Designing an antibody Fv against Liberibacter FlaF

How does an antibody grip a surface that is both greasy and charged? That is the problem at this mostly helical site on FlaF, a flagellar biosynthesis regulatory protein from Liberibacter. Hydrophobic side chains gain from being covered, while charged ones pay for losing their water unless they find a partner. All structures and outcomes here are model predictions, and experiments might show something different.

The target sequence: MRQYYHETIQESSIECRKREHWILDRSISLLSIAHKSLPNSKQAVEALFYTSRVWVVFIQDLVSEDNHLPQEVKLNLISIGLWVLKECERIRRNKSNSYQDIIDVISIVRDGLK

The starting Fv: VH: QVQLQESGPGLVKPSQTLSLTCSFSGFKLDDETDGVGWIRQPSGKGLEWLAYIESEDDTEYNPSLKSRLTISKDTSKNQVSLKITSVTAADTAVYFCARDEFFFFDYWGQGTLVTVSS VL: DIQMTQSTSSLSASVGDRVTITCRASQRIGIFVAWYQQKPGKAVKLLIYYAFLLGSGVPSRFSGSGSGTDYTLTISSLQQEDFATYFCQQYFGLPPTFGQGTKLEIK

In silico complex, binder last:
């Protein structure tokens, strides 16, 4: 299965930033629905897997030598991404229910893509 | 620097309880992000996950071995212990402890051999 | 339990070769794959986590790929220190399980 986010990032235009914003919006929407759903529901599984895949692709891009963002910004975003991945795993294993914390963090990152 | 070291009895007789200790440094089990797991490897064979413990005494056990396993921690000593009851020759293996990031393991000890023999 | 199968138990290669080691899961496991390197007398080393991400201090010649059920570890230009046994691991389900290992030997 090809990564949806990776295929979207390969476009090199202002449209790529719009798609990144849309991808993060979709993650927030899925997480919001999952927050109102039962643990291990179909909605929770979908939201957590989608969000995890998005952030793996983000981190992979951030560590690439071709990524020209300032180093401090890269390190901060990588740290955020690793936190998001770990929290998604904690929720999936019923060790946390911190959906709103994840949504808040992703919203900050999304809003920075304008 | 993250380091882990296993210690164990070397030789255990069948039907006895095997006790293992993991001593670690460079991290603590007093936050929710870090855990310690145990993995074993019989001679010439693959790796088998045994158990996991994290900062809030959350534990997980391999379901096939759960009735024989007990994992515990002593946070003041930076130690985690594993007990395996009613051992047989099938429990002969190298035993590793490792820092557990929700079931993948980023730092490992060198392992300690335990032989179960009459 | 989810089985991880490394169909090749041993692989011979020379320094400078591009090497690919494969792993198949008995069900879909998404990105929840790690790769490890084991050498006799040494601690096991994490190479790859979340199928794609390099572990701390891991050289860039190592990379991971795959999705669904089929995963690969690639070493783009083999070095002398890379002769070792390589294991895949899934952590999608409980218990986490490992492949049988692929030993990479000097040709």

HC and LC mark the antibody's heavy and light chain residues, and residues without a prefix belong to FlaF. Numbering runs sequentially along each chain. The parent sequence is the best design so far, initially the starting Fv, which cannot be placed on FlaF with confidence.

1. Should we expect HC Phe103→His/LC Tyr49→Ile to boost binding? Result: No, expect a decline. The mutations make a CDR-H3 ring more polar and remove a framework ring. Neither mutant nor parent docks reliably, so contacts cannot explain the loss.

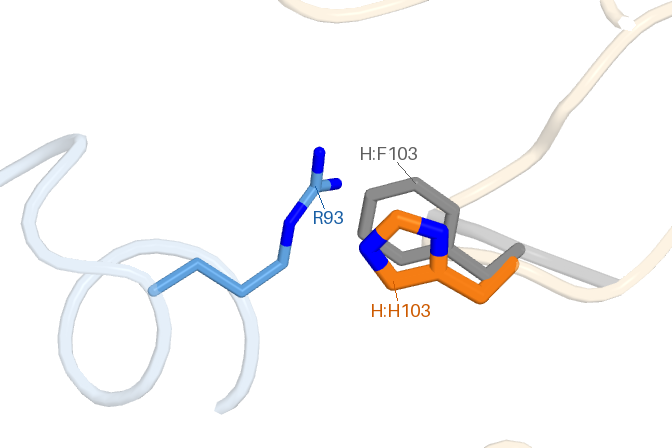
HC Phe103→His near Arg93, with the old side chain gray, the new one orange and the target's residues blue. Only one of the repeated predictions is pictured each time, with dashes for its possible hydrogen bonds; a bond that most other predictions lack is treated as absent in the text.

2. Is predicted binding impaired by HC Glu32→Ala/LC Leu53→Trp? Result: Yes, it is modelled as impaired. CDR-H1 loses an acid and CDR-L2 gains a bulky ring, yet the greasier antibody still has no settled position.

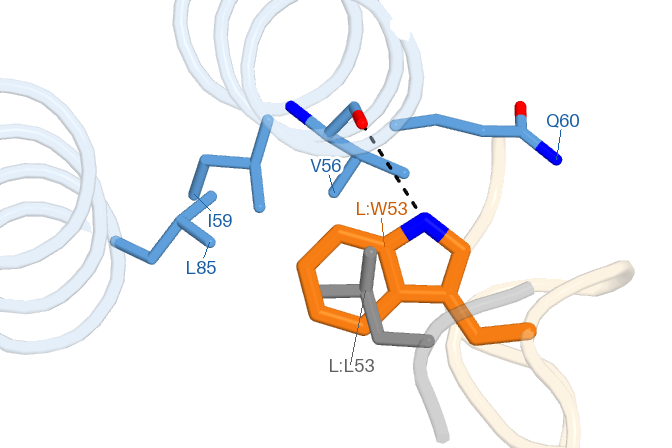
LC Leu53→Trp with target Val56, Ile59, Gln60 and Leu85.

3. Does HC Asp58→Thr/LC Leu53→His make this a weaker binder in the model? Result: Yes, it is predicted to be weaker. CDR-H2 gives up a charge and CDR-L2 takes a polar ring. The placement remains too uncertain to say which matters.

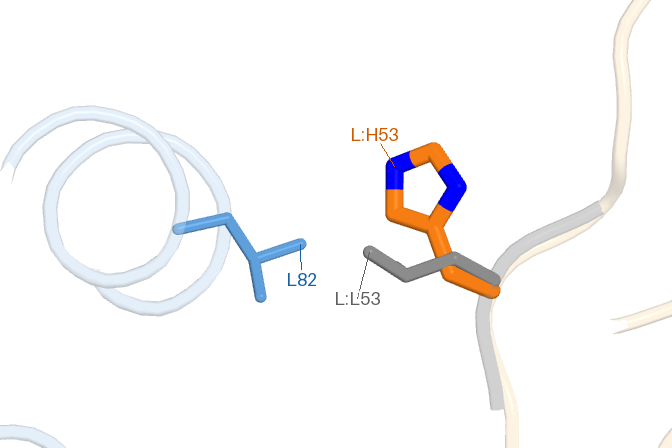
LC Leu53→His near target Leu82, with the old binder laid onto the new pose.

4. Should we expect a boost from LC Leu53→Ile/LC Gly93→His? Result: No, a decline is predicted. Isoleucine moves a branch nearer the backbone, and histidine replaces a flexible CDR-L3 glycine. With no dependable pose, the cause is unclear, and the starting Fv remains the parent sequence.

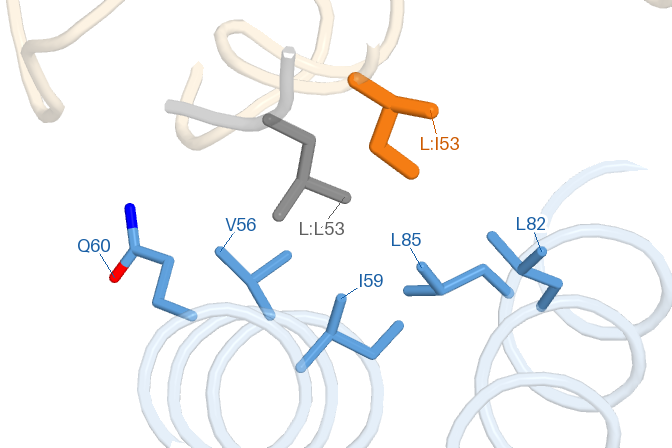
LC Leu53→Ile with target Val56, Ile59, Gln60, Leu82 and Leu85.

5. Is modelled binding impaired by LC Gly30→Tyr/LC Phe32→Tyr? Result: Not at all; it is predicted to be greatly enhanced. A well-defined complex appears, with LC Tyr30 lying against Phe49 and LC Tyr32 against Arg92. Tyrosine's flat face suits both another ring and arginine's planar tip, so these CDR-L1 residues plausibly anchor the antibody. They arrive together and share the credit, and both enter the parent sequence.

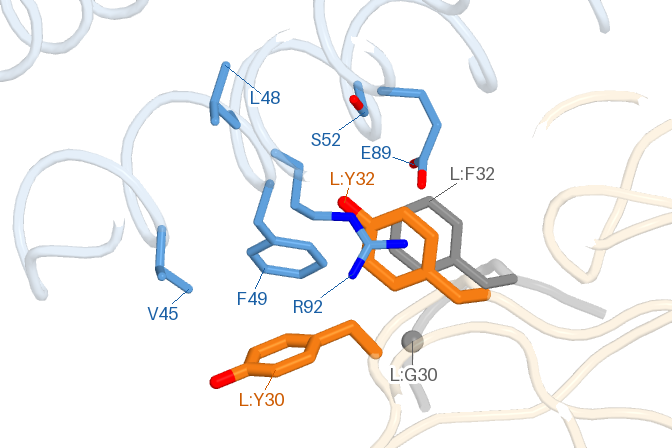
LC Gly30→Tyr/LC Phe32→Tyr with target residues including Val45, Phe49, Glu89 and Arg92.

6. Does HC Phe103→Glu/LC Tyr30→Ile weaken the computed binding? Result: Yes, it is predicted to be far weaker. In the parent sequence, HC Phe103 rests on Arg93 and LC Tyr30 on Phe49. Without both rings the pose becomes uncertain, even though glutamate could in principle pair with arginine and isoleucine is hydrophobic.

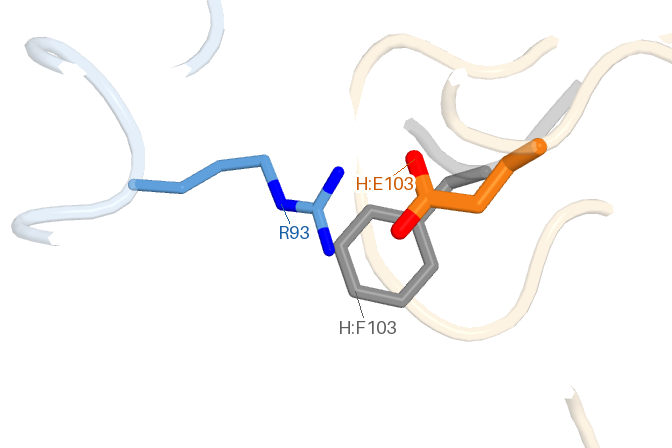
HC Phe103→Glu beside target Arg93.

7. Should we expect HC Phe102→Trp/LC Tyr30→Arg to improve binding? Result: No, expect a steep decline. HC Phe102 lies across Lys86, Glu89 and Arg90 in the parent sequence, but the mutant has no reliable placement. Tryptophan may crowd that spot. However, this mutant and the previous one both lose LC Tyr30, which points toward its contact with Phe49.

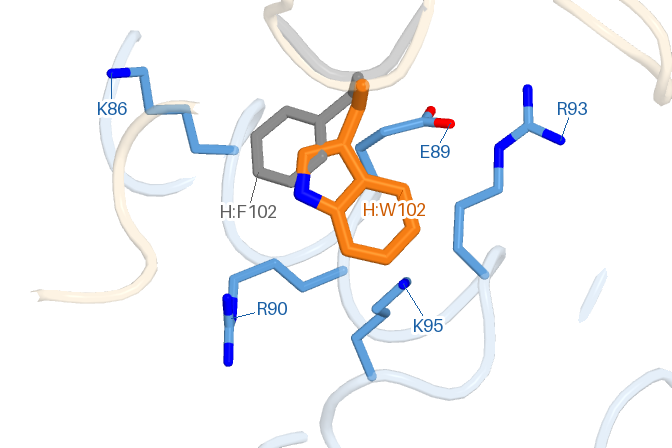
HC Phe102→Trp, laid onto the earlier design's pose, with target Lys86, Glu89, Arg90, Arg93 and Lys95.

8. Does predicted binding suffer from HC Asp58→Gln/HC Phe102→Ser? Result: No, it is roughly preserved in the model. HC position 58 only grazes Lys95 either way, and the small serine keeps just Glu89 of the ring's partners. New salt bridges, HC Asp34 to Lys86 and HC Glu54 to Lys95, may compensate. The parent sequence stays.

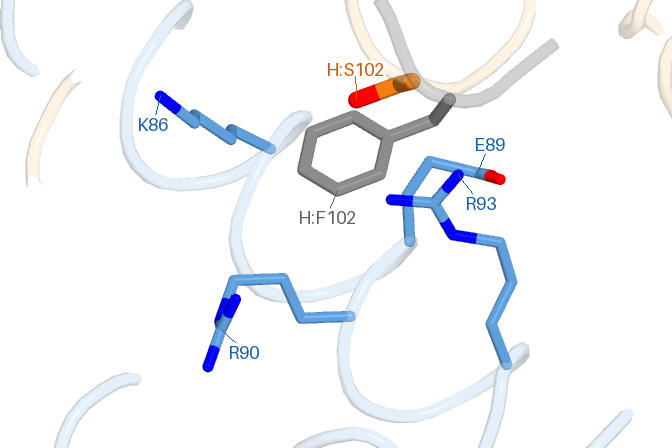
HC Phe102→Ser with target Lys86, Glu89, Arg90 and Arg93.

9. Does HC Phe102→Leu/LC Ile31→Asp/LC Tyr91→Asp give a weaker predicted binder? Result: No, computed binding is about the same. HC Leu102 retains only Lys86, and LC Asp31 keeps Phe49 but leaves Ser52 and Arg53. LC Asp91 keeps a backbone hydrogen bond to Arg92 and trades the one to Arg93 for a salt bridge, while approaching the like charge of Glu89. Elsewhere, LC Tyr30 reaches Val45 and LC Tyr50 hydrogen-bonds to the backbone of Leu85. Gains and losses seem to cancel, and nothing is adopted.

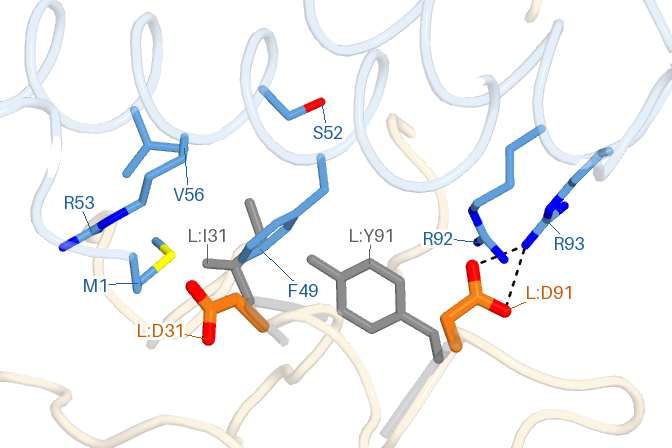
LC Ile31→Asp/LC Tyr91→Asp with target residues including Phe49, Ser52, Arg53, Arg92 and Arg93.

10. Should we expect LC Tyr32→Gln/LC Gly93→Ser to boost binding? Result: No, expect little change. Glutamine exchanges packing against Arg92 for a hydrogen bond to Glu89, while LC position 93 still just brushes Arg93. LC Ile31 loses Ser52, and the Val45 and Leu85 contacts of mutant 9 reappear. A ring at LC position 32 thus looks replaceable, though the parent sequence keeps it.

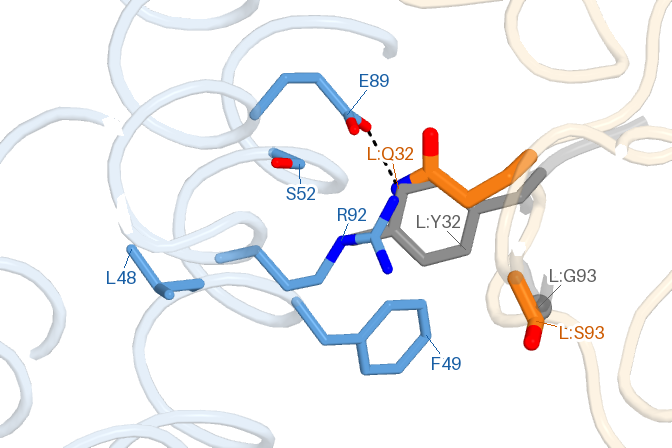
LC Tyr32→Gln/LC Gly93→Ser with target Leu48, Phe49, Ser52, Glu89 and Arg92.

11. Is computed binding impaired by HC Phe102→Leu/LC Ile31→Tyr? Result: Yes, severely, the model predicts. Leucine keeps the contacts with Lys86, Glu89 and Arg90, while tyrosine keeps Phe49 and Arg53 but loses Ser52. That hardly explains the drop, since mutant 9 tolerates both the leucine and the loss of Ser52. The likelier problem is too much bulk at LC position 31.

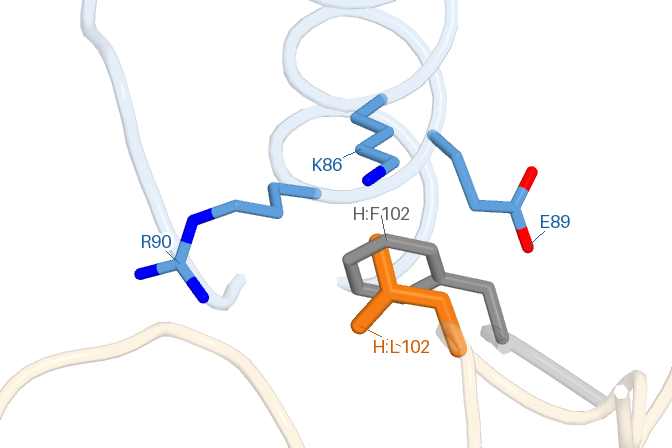
HC Phe102→Leu with target Lys86, Glu89 and Arg90.

12. Does HC Glu56→Asp/HC Phe102→Leu make the modelled binder weaker? Result: No, it is predicted to be stronger. Leucine again covers Lys86, Glu89 and Arg90, whose carbon stems can accept a hydrophobic neighbor. HC position 56 makes no lasting contact before or after, but nearby HC Glu54 gains a salt bridge to Lys95, perhaps through a small adjustment of CDR-H2. Neither mutation is tested alone, and both are carried forward.

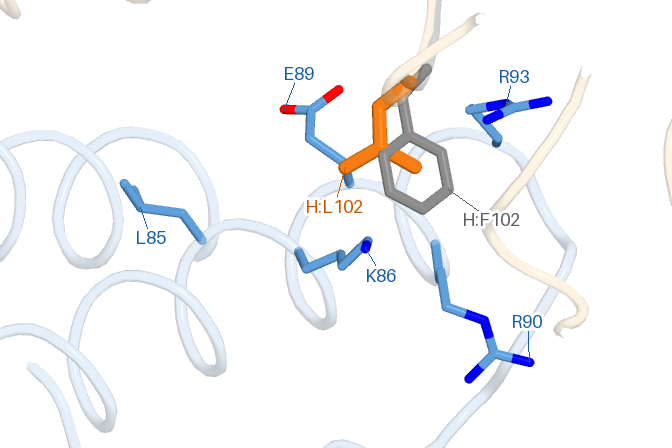
HC Phe102→Leu with target Leu85, Lys86, Glu89, Arg90 and Arg93.

13. Should we expect a gain from HC Glu32→Asp/LC Leu53→Arg? Result: No, expect a large loss. Aspartate turns a glancing contact with Arg90 into a salt bridge, but the antibody now sits differently. LC position 53 leaves Val56 and Ile59 for Leu82. A charged arginine probably suits that hydrophobic patch poorly, at a cost the new bridge cannot repay.

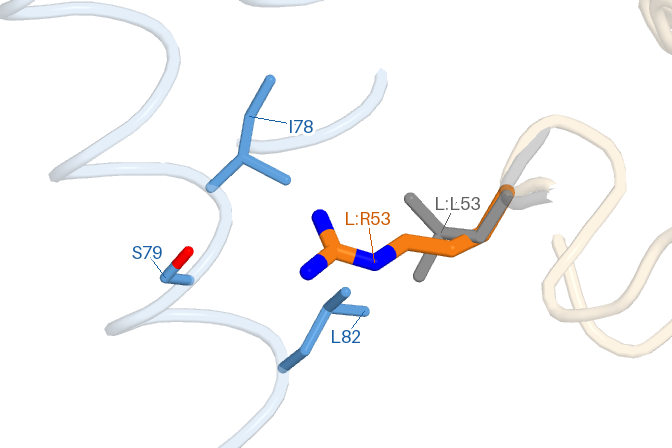
LC Leu53→Arg with target Ile78, Ser79 and Leu82, the old binder laid onto the new pose.

14. Is predicted binding harmed by HC Glu54→Trp/HC Phe103→Gln? Result: No, it is expected to be about the same. Tryptophan gives up the Lys95 salt bridge but lies against both Lys95 and Arg93, and glutamine maintains phenylalanine's contact with Arg93. Broader packing may offset the lost charge pair. The parent sequence is unchanged.

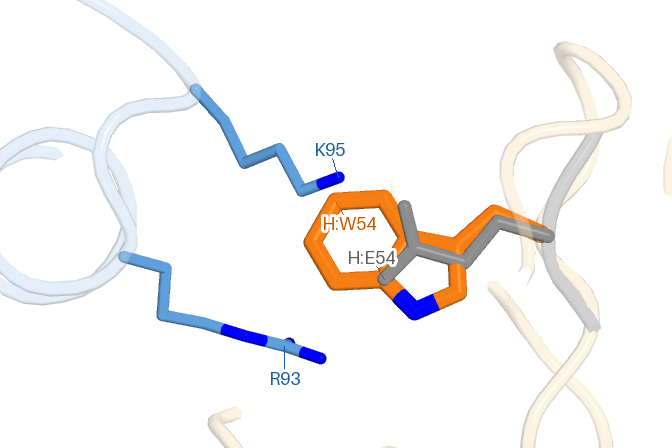
HC Glu54→Trp with target Arg93 and Lys95.

15. Does HC Glu32→Lys/HC Thr33→Asp/HC Glu54→Asp weaken the predicted hold on FlaF? Result: No, the model finds it stronger. HC Lys32 packs along Arg90, which glutamate scarcely reached, despite their like charges. HC Asp33 loses threonine's contact with Arg90 but stays against Lys86, now with a backbone hydrogen bond, and HC Asp54 preserves the Lys95 bridge. Elsewhere, LC Phe52 gains Gln60 and LC Phe92 adds a backbone hydrogen bond to Arg93. These gains may outweigh the repulsion, and all three mutations join the parent sequence as a set.

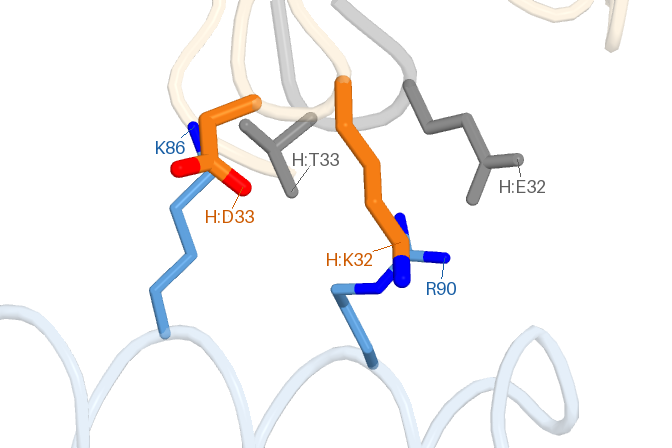
HC Glu32→Lys/HC Thr33→Asp with target Lys86 and Arg90.

16. Should we expect HC Ser55→Tyr/LC Phe92→Ser to boost binding? Result: No, a decline is predicted. Neither residue at HC position 55 engages FlaF steadily. LC Ser92 keeps the backbone hydrogen bond to Arg92 but loses the one to Arg93, while LC Leu94 parts from Arg93 and LC Tyr49 from Leu82. Although LC Phe92 bonds through its backbone, its ring may help hold CDR-L3 in shape.

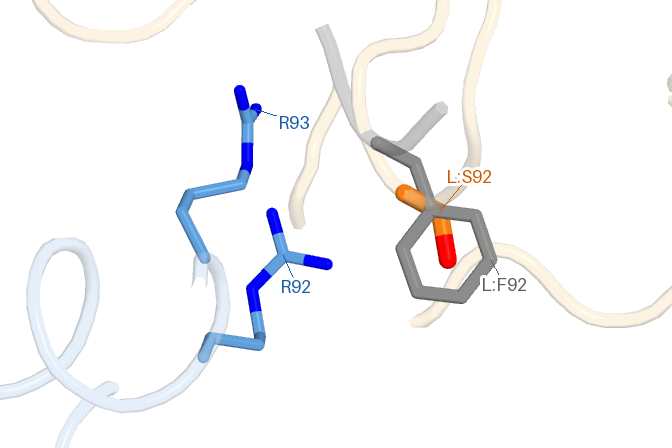
LC Phe92→Ser with target Arg92 and Arg93.

The best design overall is mutant 15, predicted to bind far better than the start and with a confidently modelled interface. It carries HC Glu32→Lys/HC Thr33→Asp/HC Glu54→Asp/HC Glu56→Asp/HC Phe102→Leu and LC Gly30→Tyr/LC Phe32→Tyr.

Its sequence: VH: QVQLQESGPGLVKPSQTLSLTCSFSGFKLDDKDDGVGWIRQPSGKGLEWLAYIDSDDDTEYNPSLKSRLTISKDTSKNQVSLKITSVTAADTAVYFCARDELFFFDYWGQGTLVTVSS VL: DIQMTQSTSSLSASVGDRVTITCRASQRIYIYVAWYQQKPGKAVKLLIYYAFLLGSGVPSRFSGSGSGTDYTLTISSLQQEDFATYFCQQYFGLPPTFGQGTKLEIK

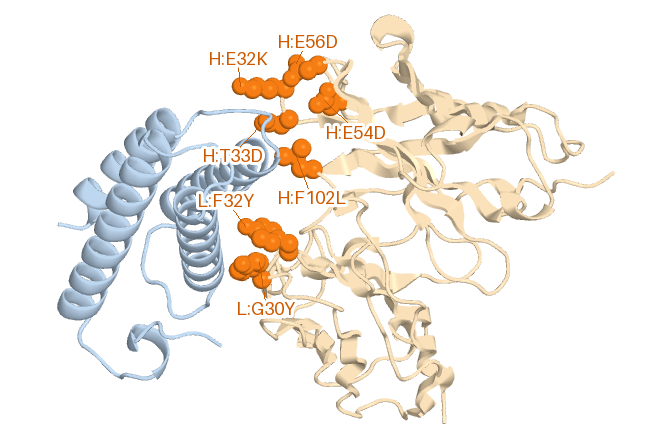
The whole final complex, with FlaF pale blue, the antibody pale orange and side chains that differ from the start as orange spheres.

So what does FlaF want from a binder? On its hydrophobic side, the predictions favor LC Tyr30 against Phe49, a modestly sized neighbor at LC position 31, and LC Leu53 over Val56 and Ile59. LC Tyr49, LC Tyr50 and LC Phe52 extend that cover to Leu82, Leu85 and Gln60. Around Arg92 and Arg93, they favor backbone hydrogen bonds from LC Tyr91 and LC Phe92, with a ring or glutamine at LC position 32 and HC position 103.

On the charged side, they favor acids facing the lysines, with HC Glu101 at Lys86 and HC Asp54 and HC Asp58 at Lys95, although HC positions 54 and 58 tolerate neutral replacements. Leucine is enough at HC position 102, where it finally rests on Glu89, Arg90 and Lys95.

The predictions argue against losing the rings at LC positions 30 and 92, adding bulk at LC position 31, or placing arginine at LC position 53. Each warning is an inference, because every mutant changes more than one residue.